# A nanobody on the helical face of a HEPN domain

The target was a HEPN domain-containing protein, possibly represented here by just one domain.

Target sequence: MPIVKAKSEENIIAANLLVDNGKLASSIHCLYYSCFQLSKYVLAHYEGFSYDIQDRETKSVDSHFYISSHISDKLSQKNRFYGIDYNTYHSTLKMLRKRADYSNEEITDRDVARAKDNAEKLNKLLTEKYGIL

Starting nanobody, numbered sequentially along the chain: EVQLVESGGGLVQPGGSLRLSCTTSTSIKSFFYLGWYRQAPGKQRELVASIGLHNSTQYADSMKGRFTISRDNARNTVFLEMNNLTTEDTAVYYCNALSMDEDGIYREYWGQGTQVTVSS

Backbone model:
Amino acid sequence: MPIVKAKSEENIIAANLLVDNGKLASSIHCLYYSCFQLSKYVLAHYEGFSYDIQDRETKSVDSHFYISSHISDKLSQKNRFYGIDYNTYHSTLKMLRKRADYSNEEITDRDVARAKDNAEKLNKLLTEKYGIL
Amino acid sequence: EVQLVESGGGLVQPGGSLRLSCTTSTSIKSFFYLGWYRQAPGKQRELVASIGLHNSTQYADSMKGRFTISRDNARNTVFLEMNNLTTEDTAVYYCNALSMDEDGIYREYWGQGTQVTVSS
């Protein structure tokens, strides 16, 4: 069973519960990590980057950049617009997660809506282009 | 200011070979996509080959096996090795690069092009 994919789905559920309870910053955190986990899953199960390879290769480099840049690399070679789309959705989620986790700024319902939209689009891009159900 | 400068074009006989180079004015690692495109007179610009940040490649079907894209990060250069050229490969060849900033805005860059002419 693909535990990383199950954790990705769990983070979507958690994000919804957090929004329902007014925990907006935490919801964005969960949305970002759901997409990060799905990207790891795709690399491991469809692109030959096993979880052991990912762990080894990220001991000395930023794992978020490693995962996102490798999935973007594979998508860009399918179609450069898939690479543009992935990088756009990922960059938006990353920016919102940095604000949610680290800034002294209030997170609004609009920020959450934007994070949800980008997370849904990133998820759809990966599931459609890799045939994941 | 990002600049892409192509070189290596010229006149070659059928069956010949050429190597095109595209040197970037900034670190080549800042681009998540690098590609070679070509445009023959009266035709649309078409993909020849592309390479990603981590060396994933794609080739147009008609170029597969004859052309090889590669890059040298230390020299900020992407290459196109072209073998077994025919008159149908006569075109202007363009270097293309895509980058993405931290705000999620992508930027597209094109070189000026280099002419490849295959004739007997």

The site was mostly helical, running from target F65 to M95. The nanobody's CDR2 lay against the polar stretch around target S69, D73 and Q77, while CDR1 and CDR3 met target R80 and I84. All structures and binding effects described here were computed, not measured. Each variant was built on the best design so far, called the parent.

## The CDR2 loop and its surroundings

Against the starting design, H54N likely lost a great deal of binding. The histidine in CDR2 had hydrogen-bonded to target S69, packed against S69, H70 and D73, and made a backbone hydrogen bond to D73. The variant could not be placed reliably. Asparagine remains polar but offers less surface, which suggested that packing mattered here.

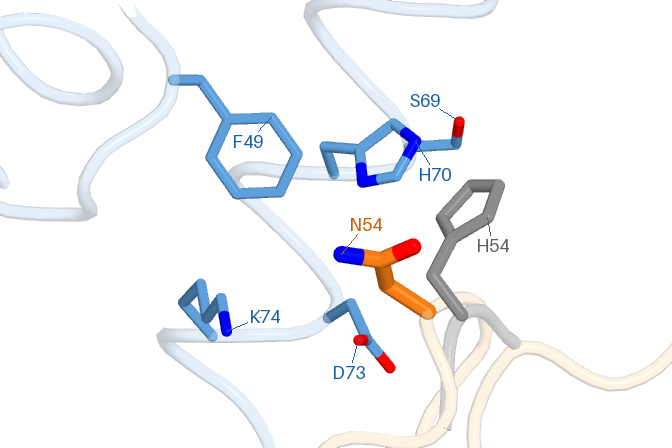
H54N laid onto the parent's pose near target S69, H70 and D73, with the old side chain gray, the new one orange and target residues blue. These views use one predicted model apiece and draw its polar contacts as dashes; the text follows the consensus of the predictions, so the two can differ.

Once F32I/N55S/G104R/Y106H was introduced, the binder became far weaker by prediction, with no dependable pose. Binder F32 and Y106 had both rested on target I84, whereas N55 and G104 only brushed the site. Thinning the hydrophobic cover of I84 was one possible cause.

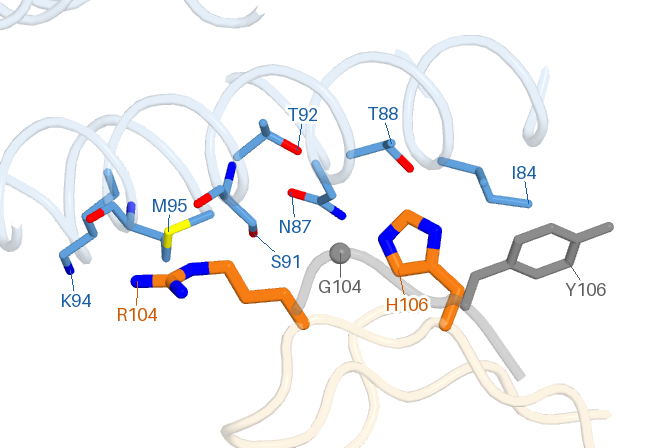
G104R and Y106H beside target I84, T88 and S91.

Swapping in H54W gave a stronger predicted binder, which became the parent. Tryptophan reproduced the histidine's hydrogen bonds and packing at target S69, H70 and D73. The contacts alone therefore did not explain the gain, though an indole can keep an NH donor while covering more helix.

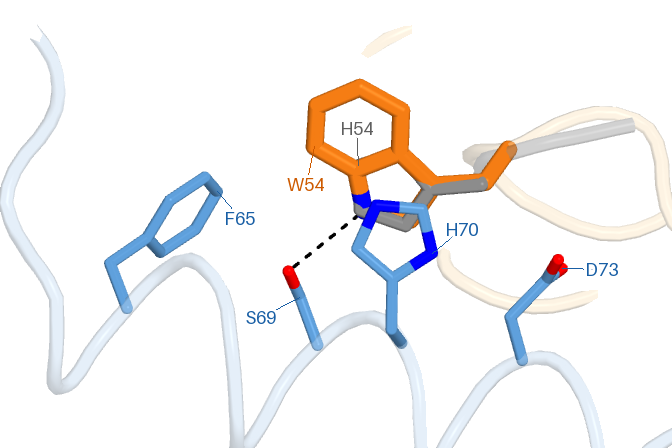
H54W beside target F65, S69, H70 and D73.

Relative to this parent, G52Y likely lost heavily, and no convincing complex formed. The CDR2 glycine had only grazed target D73 and Q77. I suspect that a ring had no room there, or that the loop needed glycine's backbone freedom.

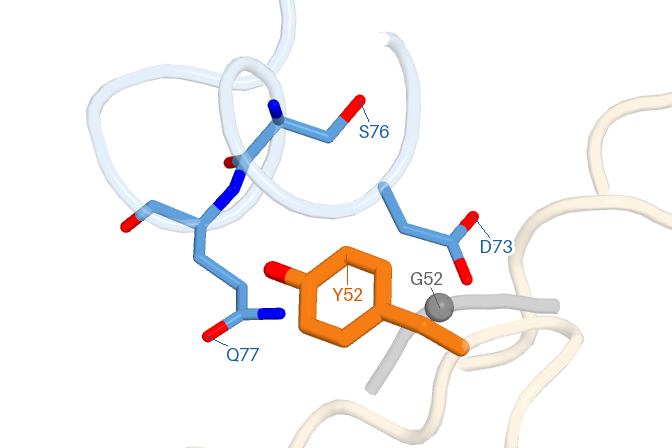
G52Y near target D73, S76 and Q77.

## CDR3 and the rim of the site

With M100V, the binder became tighter by prediction, and the edit was kept. The CDR3 methionine had lain against target N87 and T88; valine met N87 and S91, and neighboring binder D101 gained a backbone hydrogen bond to S91. The shorter side chain may have let the loop settle closer. Elsewhere, binder Y37 lost its packing on target R80, and binder S56 its hydrogen bond to target K74.

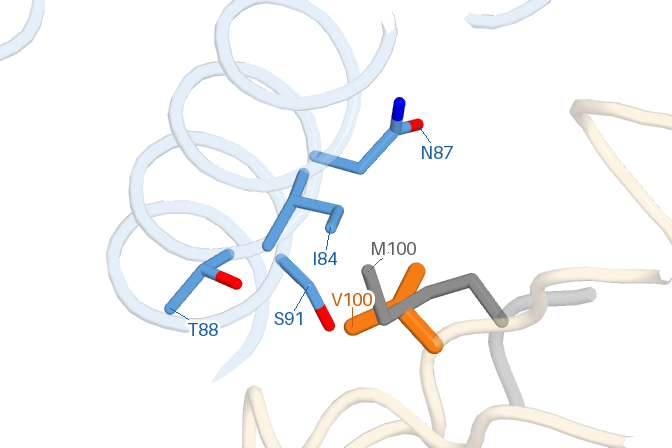
M100V beside target I84, N87, T88 and S91.

Putting in Y33H/Q58P/D101Y/Y106I left a much weaker predicted binder. Binder positions 33, 101 and 106 kept their contacts with target R80, S91 and I84, respectively, but proline lost the glutamine's hold on target Q77. Binder S50 also lost its hydrogen bond to Q77, and S56 its backbone bond to target D73. New contacts at the rim, including a salt bridge from binder D103 to target R114, apparently could not offset a loosened CDR2.

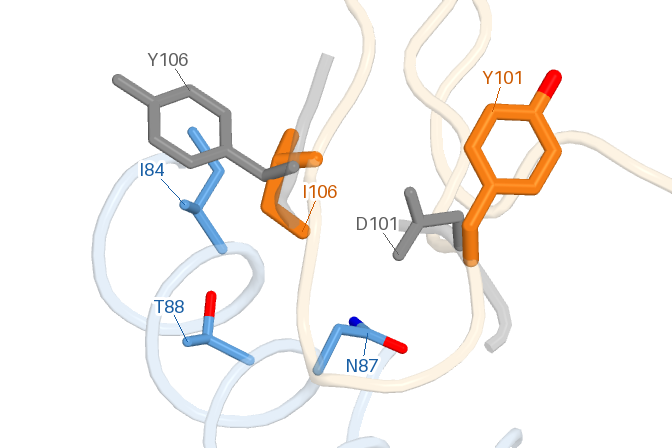
Y106I and D101Y near target I84, N87 and T88.

## The D73 and Q77 patch with its flanks

Against the parent, W54F/N55G/V100T/Y106F likely lost badly and yielded no trustworthy pose. Phenylalanine lacks the ring NH with which W54 could bond to target S69, and threonine put a hydroxyl where valine had packed on target N87 and S91. Either could have hurt, as could a more flexible CDR2.

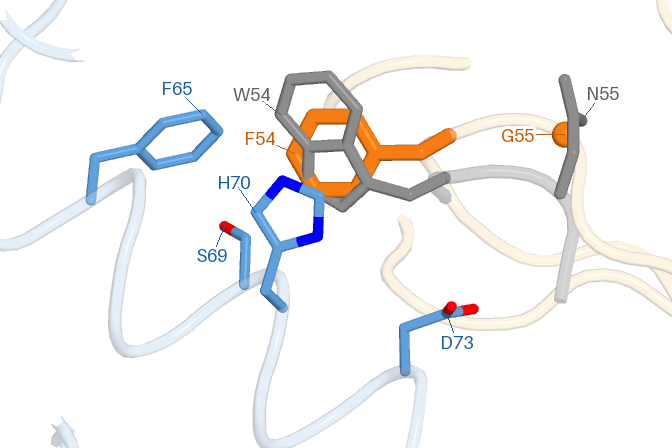
W54F and N55G beside target S69, H70 and D73.

After F32A/Y33Q/S56R/Q58S, the predicted binder was far weaker and had no settled position. The edits removed the CDR1 rings lying on target I84 and R80 and shortened the side chain at 58 that met target Q77. Arginine may also have been too bulky to replace the serine bonded to target D73, despite its complementary charge.

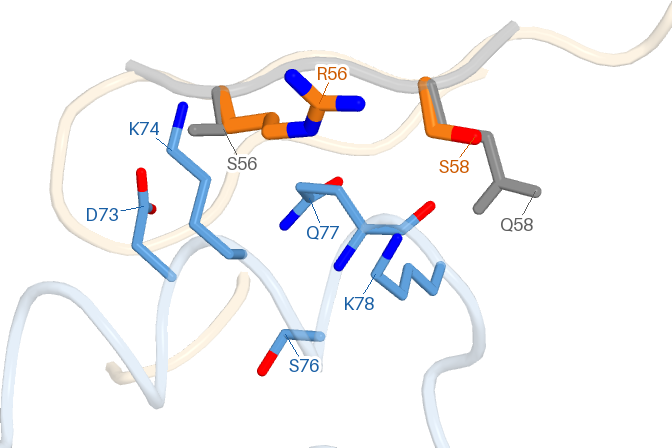
S56R and Q58S laid onto the parent's pose near target D73, K74 and Q77.

Swapping in W54D/N55G/Q58N/R107L also sharply weakened predicted binding, leaving the docking uncertain. Binder Q58 had touched target Q77, while R107 had no regular partner. Aspartate at 54 was a natural suspect, since it traded a broad ring for a negative charge beside target D73.

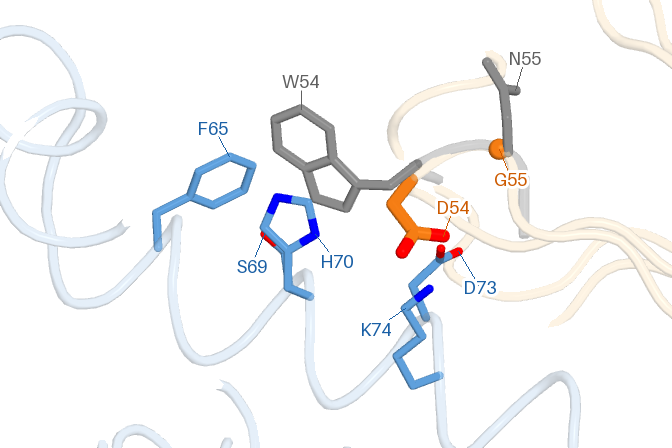
W54D and N55G laid onto the parent's pose near target S69, H70 and D73.

Compared with the parent, W54K/L98I/D101S/D103E likely tied, and it was not carried forward. Lysine lost the hydrogen bond to target S69 but kept the packing and the backbone bond to D73, so a ring at 54 was not indispensable. Isoleucine at 98 still met target R80 and I84. Binder V100 and Y106 picked up target T88, perhaps balancing the lost bonds from binder 101 to target S91 and binder N96 to target R80.

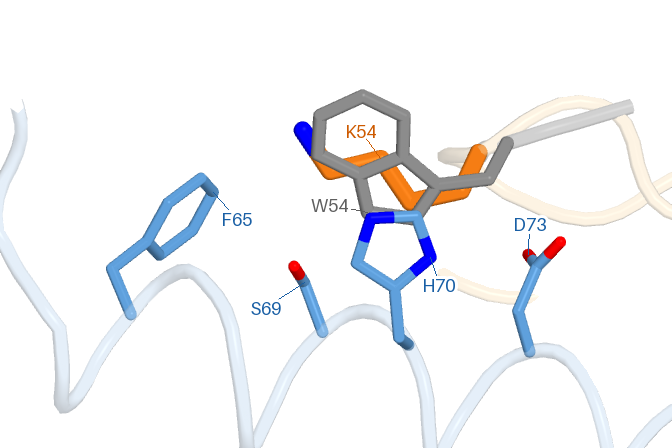
W54K beside target S69, H70 and D73.

Once W54F/N55G/D103E/E108D went in, predicted binding fell steeply and no reliable arrangement emerged. Besides revisiting the CDR2 pair, this variant shortened binder E108, whose salt bridge reached target R80. Every variant altering N55 had fared poorly, but none altered it alone, so its role stayed unresolved.

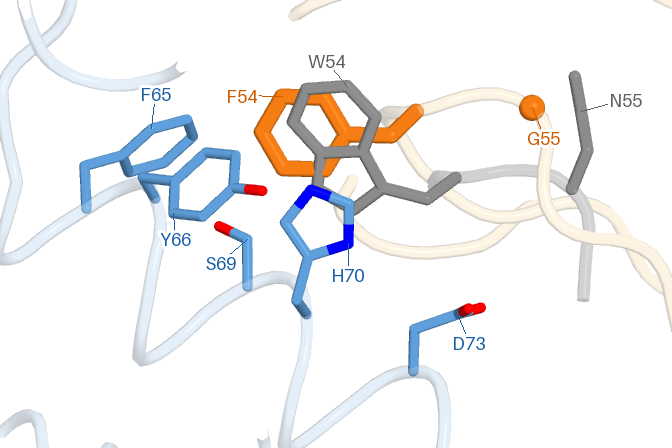
W54F and N55G near target Y66, S69, H70 and D73.

Substituting F32I/Q58N/V100I/Y106A produced a far weaker predicted binder that could not be docked with confidence. Binder F32 had covered target G83, I84 and N87, with Y106 also on I84. Losing both rings may have left that patch poorly covered, although the edits facing target Q77 and S91 could have contributed.

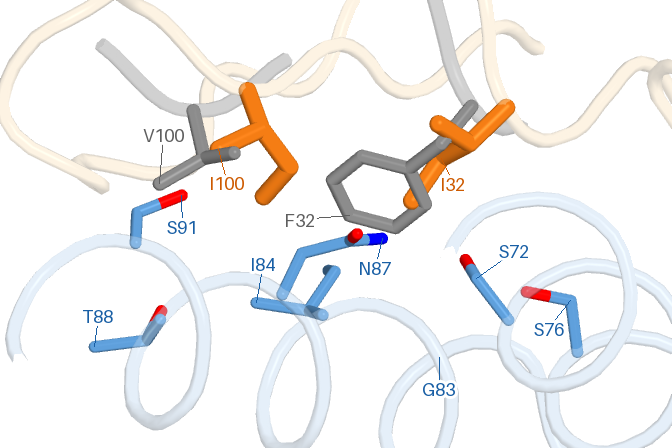
F32I and V100I near target G83, I84, N87 and S91.

Against the parent, S50G/L53P/S56D/V100Y likely lost by a wide margin, with no credible pose. Glycine removed the hydroxyl bonded to target Q77, and tyrosine added bulk at target N87. Proline lacks a backbone NH and may have broken position 53's bond to target D73, while aspartate at 56 faced that same acid.

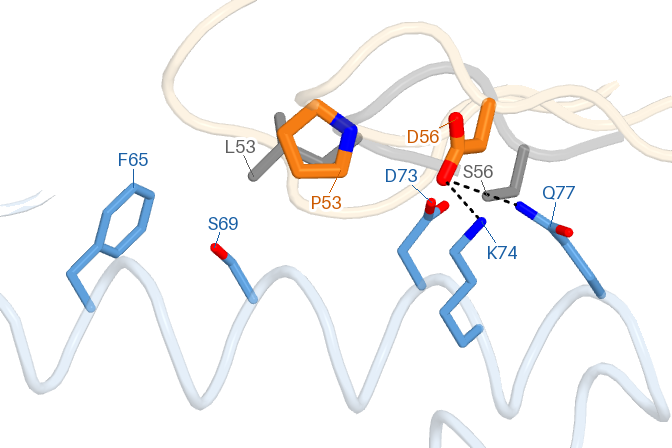
S56D and L53P beside target F65, D73 and Q77.

With I51D alone, the binder became much weaker by prediction, and its placement was unclear. The isoleucine had scarcely reached target Q77. This position usually points into the nanobody core, so a buried charge may have disturbed the base of CDR2.

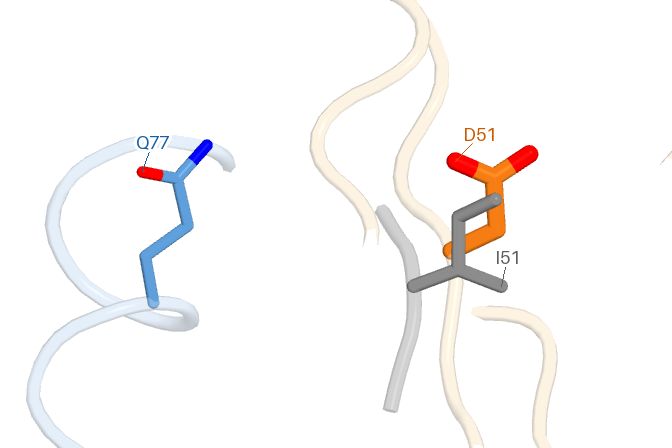
I51D near target Q77.

Swapping in Q58F left predicted binding much like the parent's, and the parent was retained. Glutamine had packed against target Q77, whereas phenylalanine only skimmed it. That packing seemed dispensable, and the ring found nothing to replace it.

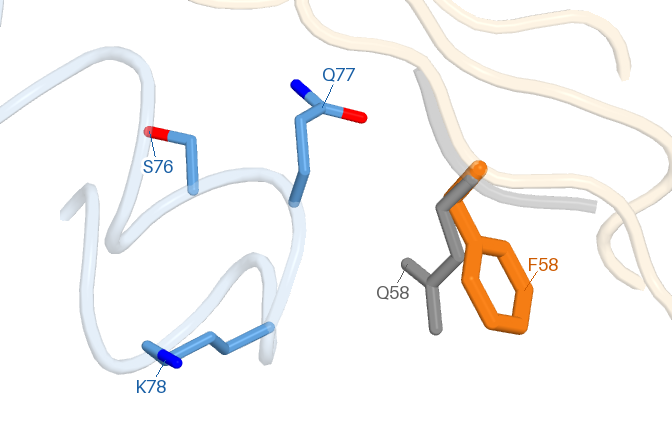
Q58F beside target S76, Q77 and K78.

## CDR1 and CDR2 across the site

Set against the parent, F32N likely lost most of its grip, giving no well-defined complex. A small polar amide presumably could not replace the ring's packing on target G83, I84 and N87 in this background.

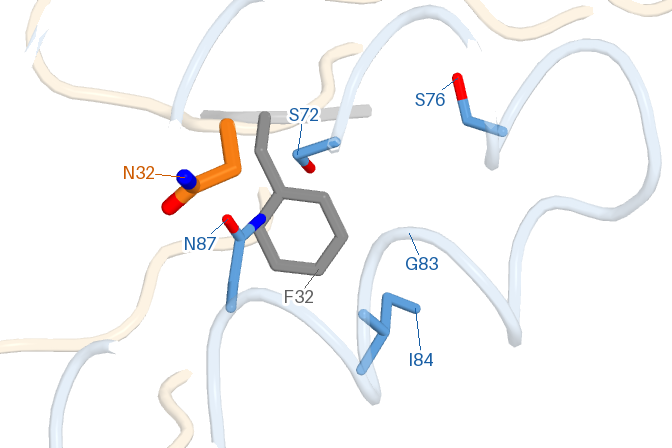
F32N near target G83, I84 and N87.

Once S50D/W54Y/S56R/T57Q was introduced, the binder was predicted to be far weaker, again without a secure pose. Binder T57 had been peripheral, but S50, W54 and S56 had supplied hydrogen bonds to target Q77, S69 and D73, respectively. Replacing them together probably disrupted the fit of CDR2.

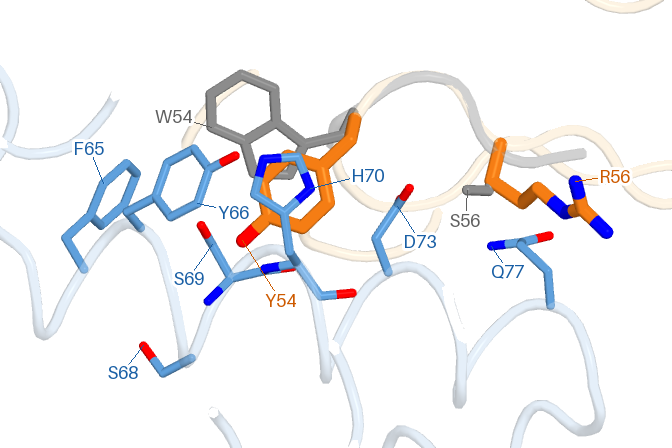
W54Y and S56R laid onto the parent's pose near target S69, H70, D73 and Q77.

Swapping in F32N/Y33D/L53R/Q58N gave a stronger predicted binder, and all four edits were kept. Asparagine at 32 made only glancing contact with target I84 and N87, but aspartate at 33 added a salt bridge to target R80 while keeping the tyrosine's packing there. Arginine at 53 preserved the packing on target F65 and the backbone bond to D73. Asparagine at 58 gained hydrogen bonds to the target backbone at Q77 and K78.

Binder L47 and S50 now packed on target R80, and binder L98 reached target F81. The hydrogen bond from binder S50 to target Q77 and the salt bridge from binder E108 to R80 disappeared. Since F32N alone had been so costly, its companions presumably compensated, though none could be credited individually.

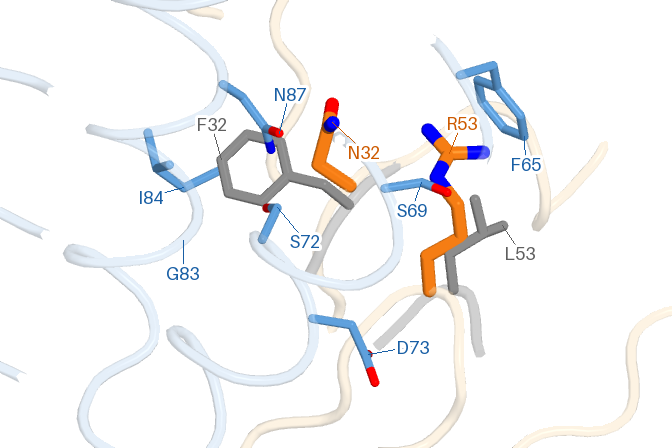
F32N and L53R near target F65, D73, I84 and N87.

## What this target wants

The best design carried F32N/Y33D/L53R/H54W/Q58N/M100V. It was predicted to bind far better than the start, with a confidently modelled interface.

Final sequence: EVQLVESGGGLVQPGGSLRLSCTTSTSIKSFNDLGWYRQAPGKQRELVASIGRWNSTNYADSMKGRFTISRDNARNTVFLEMNNLTTEDTAVYYCNALSVDEDGIYREYWGQGTQVTVSS

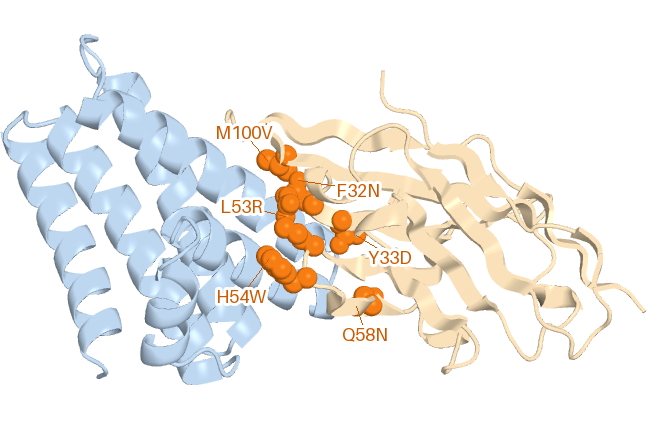
The final complex, with the target pale blue, the binder pale orange and side chains differing from the start as orange spheres.

The predictions favored a CDR2 that held target D73 through the backbone of binder 53, 54 and 56 and a small hydroxyl at 56. Position 54 did best with tryptophan, covering target S69 and H70 while bonding to S69; lysine was tolerated in combination. At 58, a short amide could reach the target backbone around Q77.

Target R80 was the other anchor, met in the best design by an acid at binder 33, hydrogen bonds from Y37 and N96, and packing from L47, S50 and L98. Around target I84 and N87, the predictions favored hydrophobic cover from binder L98, Y106 and a compact valine at 100.

They disfavored bulk at binder 52, a negative charge at 51, asparagine at 54, and replacing F32 with asparagine unless other edits compensated. Proline in CDR2, acids facing target D73 and changes to binder N55 also warranted caution, although these appeared only alongside other edits.